The target is a bacterial oxidoreductase.

Target sequence: MSCTFDMVPETVDHLDEVGLRRVFGCFPCGVIAVCAMVDPQPVGMAASSFTSVSVDPPLVSICVQNCSTTWPKLRDRPRLGVSVLAEGHDAACMSLSRKEGNRFAGVFWSELSSGGVVIAGAGAWLDCRPYAEIPAGDHLIALLEICAVRADPETPPLVFHGSRFRRLESR

Starting minibinder: MLSFEELKKLARKFLKSMKPSDFDKSELKQVLKWLDSFQEVMSIKQFYQQLKDFLKFRGGDSEIAKEILKKLQ

All structures and binding outcomes here are computed predictions, with no affinity measurements behind them.

What does L51N+F54W do to the strength of the complex? It is predicted to weaken it greatly. Both original side chains, on the binder's third helix, rest against target F108, and the variant cannot be placed reliably. A polar asparagine and a bulkier ring may each disturb that hydrophobic fit.

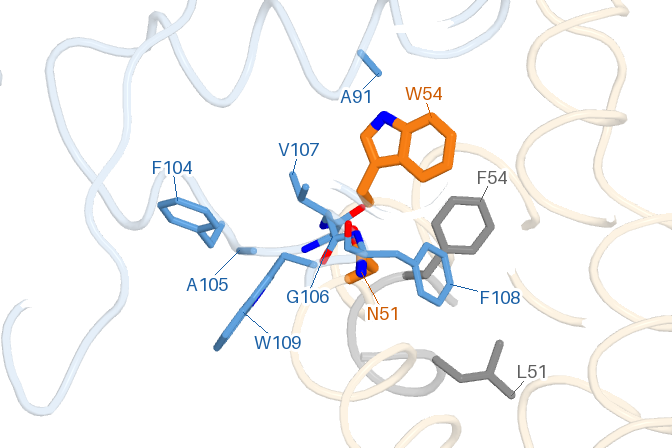
L51N+F54W overlaid on the earlier pose near target F108 and W109, with old side chains gray, new ones orange and target residues blue. Each close-up shows one of several predicted models, with close polar atoms joined by dashes; the text follows the consensus of the predictions, so the two can differ.

Is the K33H+W34N variant a stronger binder than the working design? No, it is predicted to be far weaker. On the binder's second helix, K33 forms a salt bridge with target D152, and W34 lies across target A120 and G121. Their shorter replacements only graze these partners, so losing either the charge pair or the broad ring could be responsible.

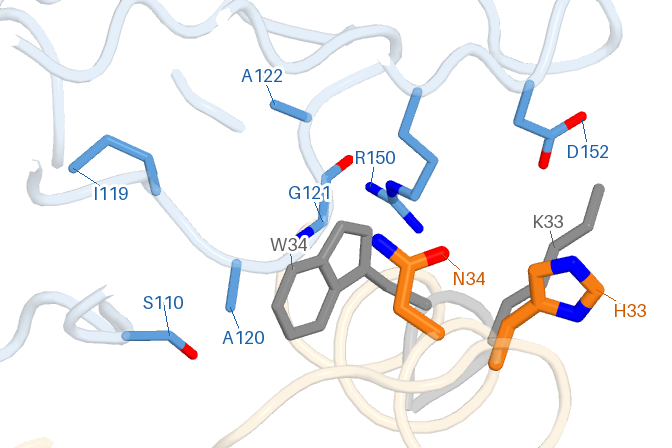
K33H+W34N with target A120, G121 and D152.

Were the binder to carry F47L+F54D, how would it fare? Likely far worse, with no dependable pose. Both phenylalanines contact target F108. The mutations remove two rings and put a charge into a nonpolar cluster, which is probably costly.

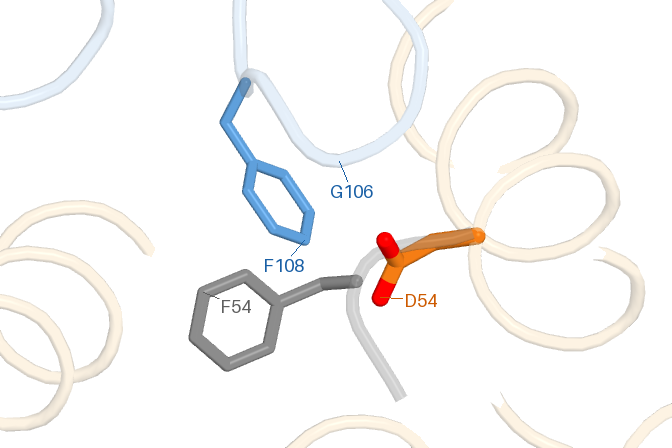
F54D with target G106 and F108.

Which way does affinity move with S37Q+E40R? By prediction, it hardly moves. Binder E40 gives up its salt bridge to target R150, while Q37 gains a hydrogen bond to target D152. Either the bridge matters little or the new bond compensates. We keep the starting design.

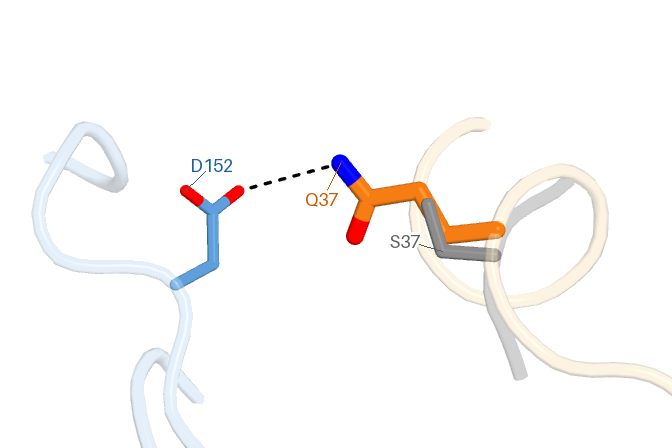
S37Q with target D152.

Does L28E+E40D+Q50R+R58M help, hurt or make no difference? It hurts badly in the model, leaving the pose uncertain. Binder L28 and Q50 originally touch target F108, and Q50 and R58 hydrogen-bond to the target backbone at W109 and G106. New charges beside F108 and lost bonds are plausible causes. Shortening E40 is less suspect, given the E40R result.

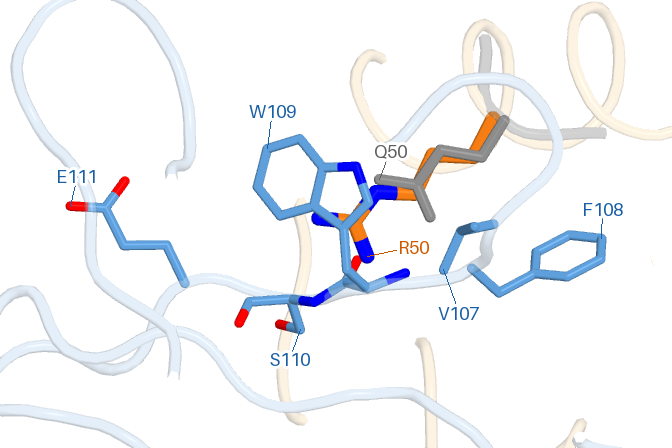
Q50R overlaid on the earlier pose near target F108 and W109.

What does S26L+K33R do to the complex? It strengthens it, by prediction, and this becomes the working design. Binder S26 only brushes target E87 and G88, whereas leucine settles against them, and R33 preserves the salt bridge to target D152. The extra buried surface may help, though arginine could share the credit.

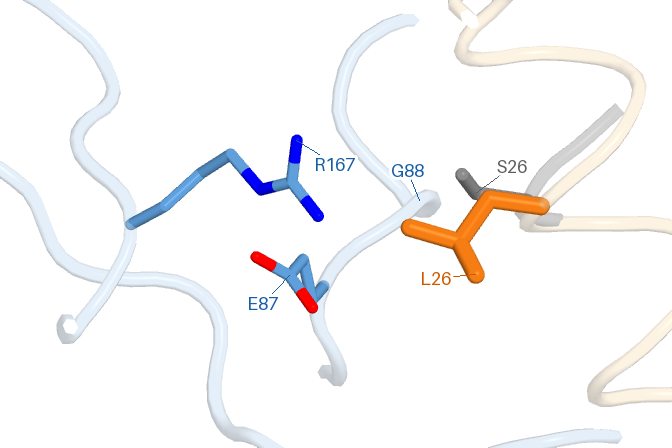
S26L with target E87 and G88.

Is M42E+R58Y a stronger binder than the working design? No, it is modelled as much weaker, and its position is unresolved. M42, in a binder loop, sits against target W109 and S110, where a charge may suit the aromatic surface poorly. Tyrosine may also fail to reproduce R58's bond to the backbone of target G106.

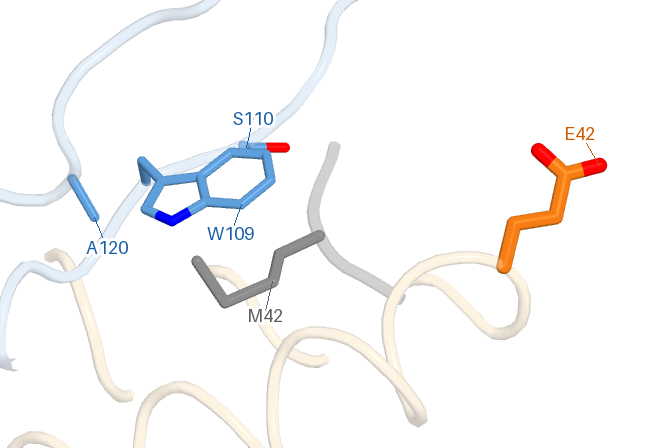
M42E overlaid on the earlier pose near target W109 and S110.

How would a binder carrying E27L+V31F fare? The prediction is far worse. Binder position 27 leaves target G88 and H89 for F108, while F31 keeps valine's partners, target F108 and A120. Binder F47 loses F108, and R58 loses its bond to target G106, which suggests that crowding around F108 displaces useful contacts.

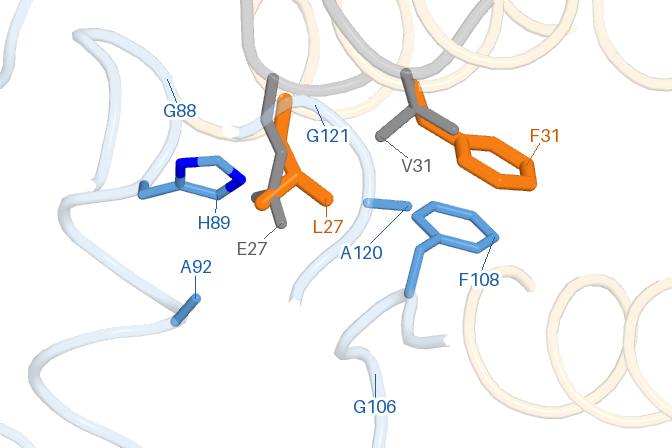
E27L+V31F with target G88, H89, F108 and A120.

Where does affinity go with Q50K+F57V? Sharply downward, in the calculation. Binder K50 still lies against target F108 and W109, but glutamine's hydrogen bond to the W109 backbone is gone. V57 keeps contact with target A105 and adds G106. The missing bond is a reasonable suspect, though the smaller valine may contribute.

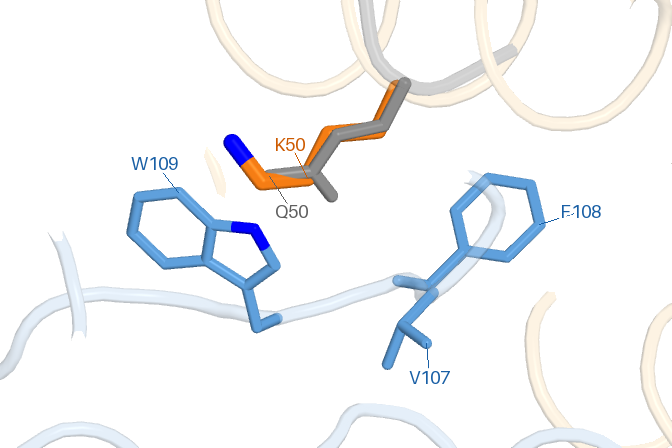
Q50K with target F108 and W109.

Does L26R+L28A help or hurt? It is expected to hurt a great deal. Binder R26 trades leucine's contacts for a salt bridge to target D90, and A28 no longer reaches target F108. Binder V31 also loses target A120. The new charge pair apparently cannot repay the lost packing.

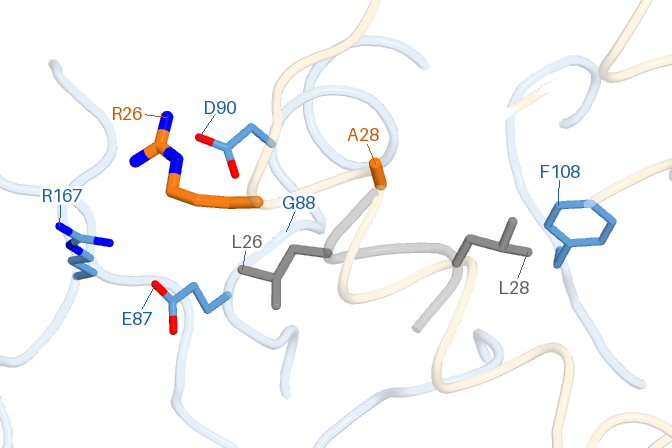
L26R+L28A with target E87, G88, D90 and F108.

What does L26S+E27L+V31A+L51Y do to the complex? It greatly weakens the predicted binding, and no trustworthy pose emerges. Binder L26 and E27 normally meet the target's E87–H89 loop, while V31 and L51 flank target F108. Shrinking one flanking residue and enlarging the other may spoil the fit, but we cannot separate these mutations.

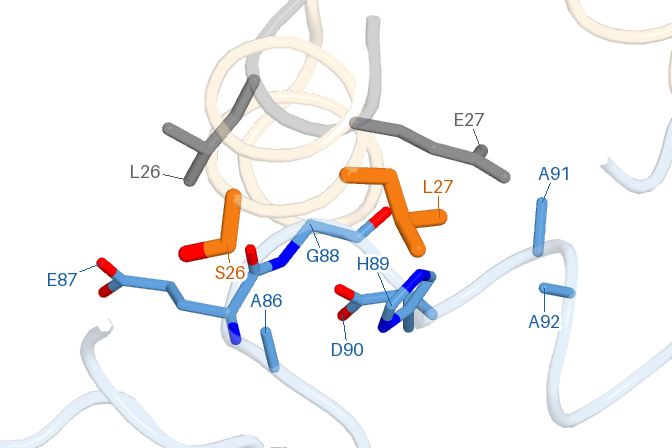
L26S+E27L overlaid on the earlier pose near target E87, G88 and H89.

Is S37D+V41M+Q46R+Q73N stronger than the working design? Yes, it is predicted to be stronger, and we carry all four mutations forward. Binder M41 retains valine's backbone hydrogen bond to target S110 and extends to target W125. Binder Q46 makes only glancing contact, but arginine lies along target W109 and forms a salt bridge with E111. These longer side chains probably explain the gain, since D37 and N73 have no lasting target contact.

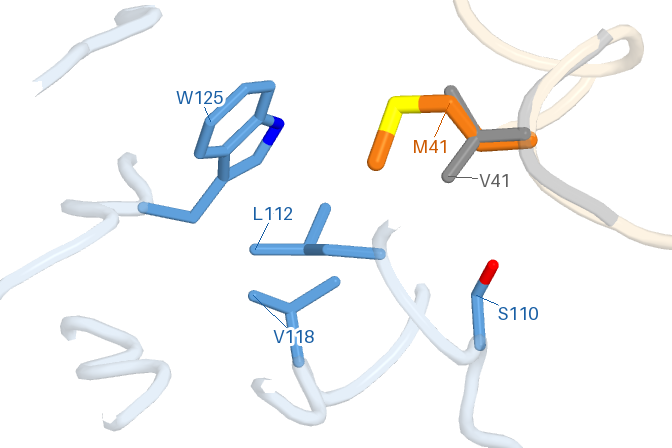
V41M with target S110 and W125.

How would the binder fare with F23A+Q30H? Likely better, so this is our new working design. Binder A23 still touches target D90. Where Q30 only skims the surface, histidine hydrogen-bonds to the backbone of target E87 and fits against G121 and T155. Binder S21 also gains a backbone bond to target R167. A ring that can both pack and bond seems well suited here, although H30 is not tested alone.

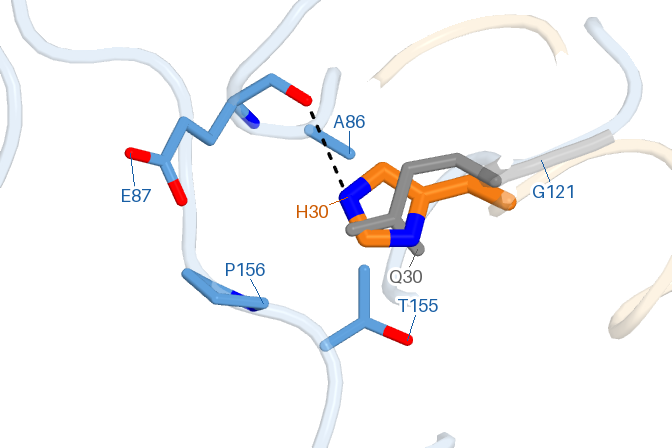
Q30H with target E87, G121 and T155.

Which way does affinity move with E27L+W34A? Downward, according to the model, and the pose shifts. Binder position 27 loses target H89. Position 34 leaves target S110, A120 and G121, touching F108 instead. Together with the W34N variant, this suggests that tryptophan helps seat the helix, though E27L also appears only in variants that fare worse.

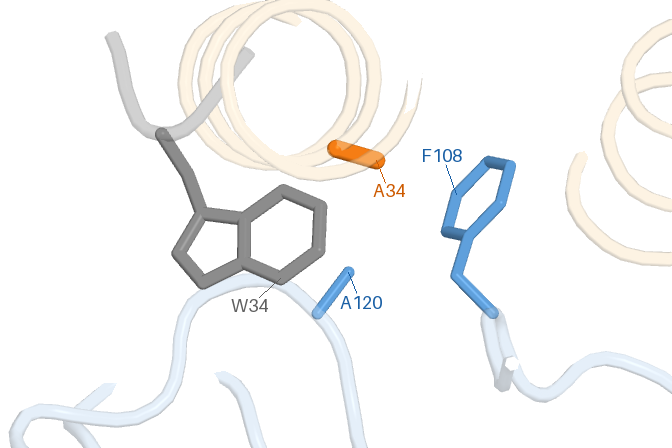
W34A with target F108 and A120, the old binder overlaid on the new pose.

Does L26N+F38Y+M42L+F57L help, hurt or neither? It is predicted to be about neutral, so the working design stands. Binder Y38 loses target W125 but hydrogen-bonds to target D152, whose salt bridge with binder R33 disappears. Binder N26 and L42 make only light contact, and L57 keeps target A105. Gains may offset losses, or these positions may simply be tolerant.

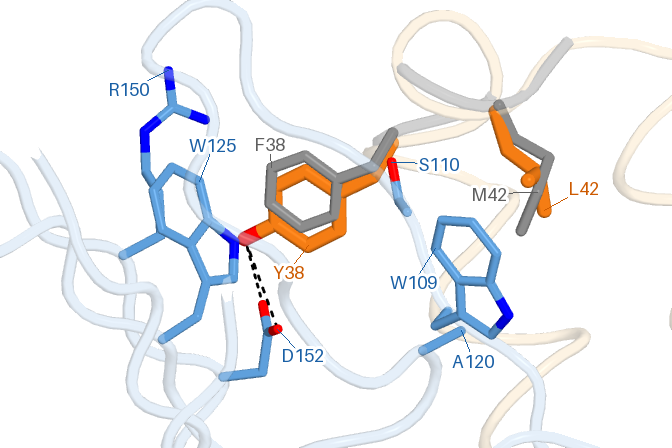
F38Y+M42L with target W109, W125, R150 and D152.

The best design overall combines F23A+S26L+Q30H+K33R+S37D+V41M+Q46R+Q73N. It is predicted to bind far better than the start, with a confidently modelled interface.

Final minibinder: MLSFEELKKLARKFLKSMKPSDADKLELKHVLRWLDDFQEMMSIKRFYQQLKDFLKFRGGDSEIAKEILKKLN

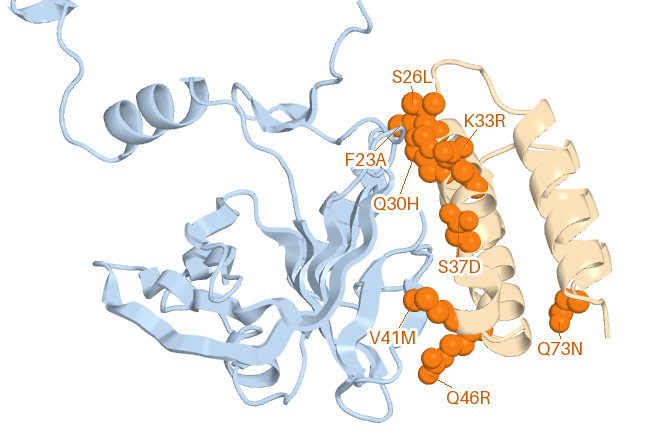
The final complex, with the target pale blue, the binder pale orange and the changed side chains as orange spheres.

So what does this target want? The predictions favor a hydrophobic cradle for target F108, built from binder L28, V31, F47, L51 and F54. They also favor a broad aromatic ring at binder position 34, over target A120 and G121, and side chains that hydrogen-bond to the target backbone, as binder Q50 and R58 do.

Around that core, the predicted gains come with added reach on the binder: histidine at 30 toward target E87, methionine at 41 toward W125 and arginine at 46 toward E111. Leucine at 26 and arginine at 33 accompany another gain, but their contacts look replaceable. Binder positions 37 and 40 appear tolerant, and leucine is accepted at 42 and 57.

The predictions argue against placing charges in the F108 cradle, resizing its side chains, shrinking binder W34, or replacing binder E27 with leucine or Q50 with a basic residue. Because every variant combines mutations, each of these preferences remains an inference.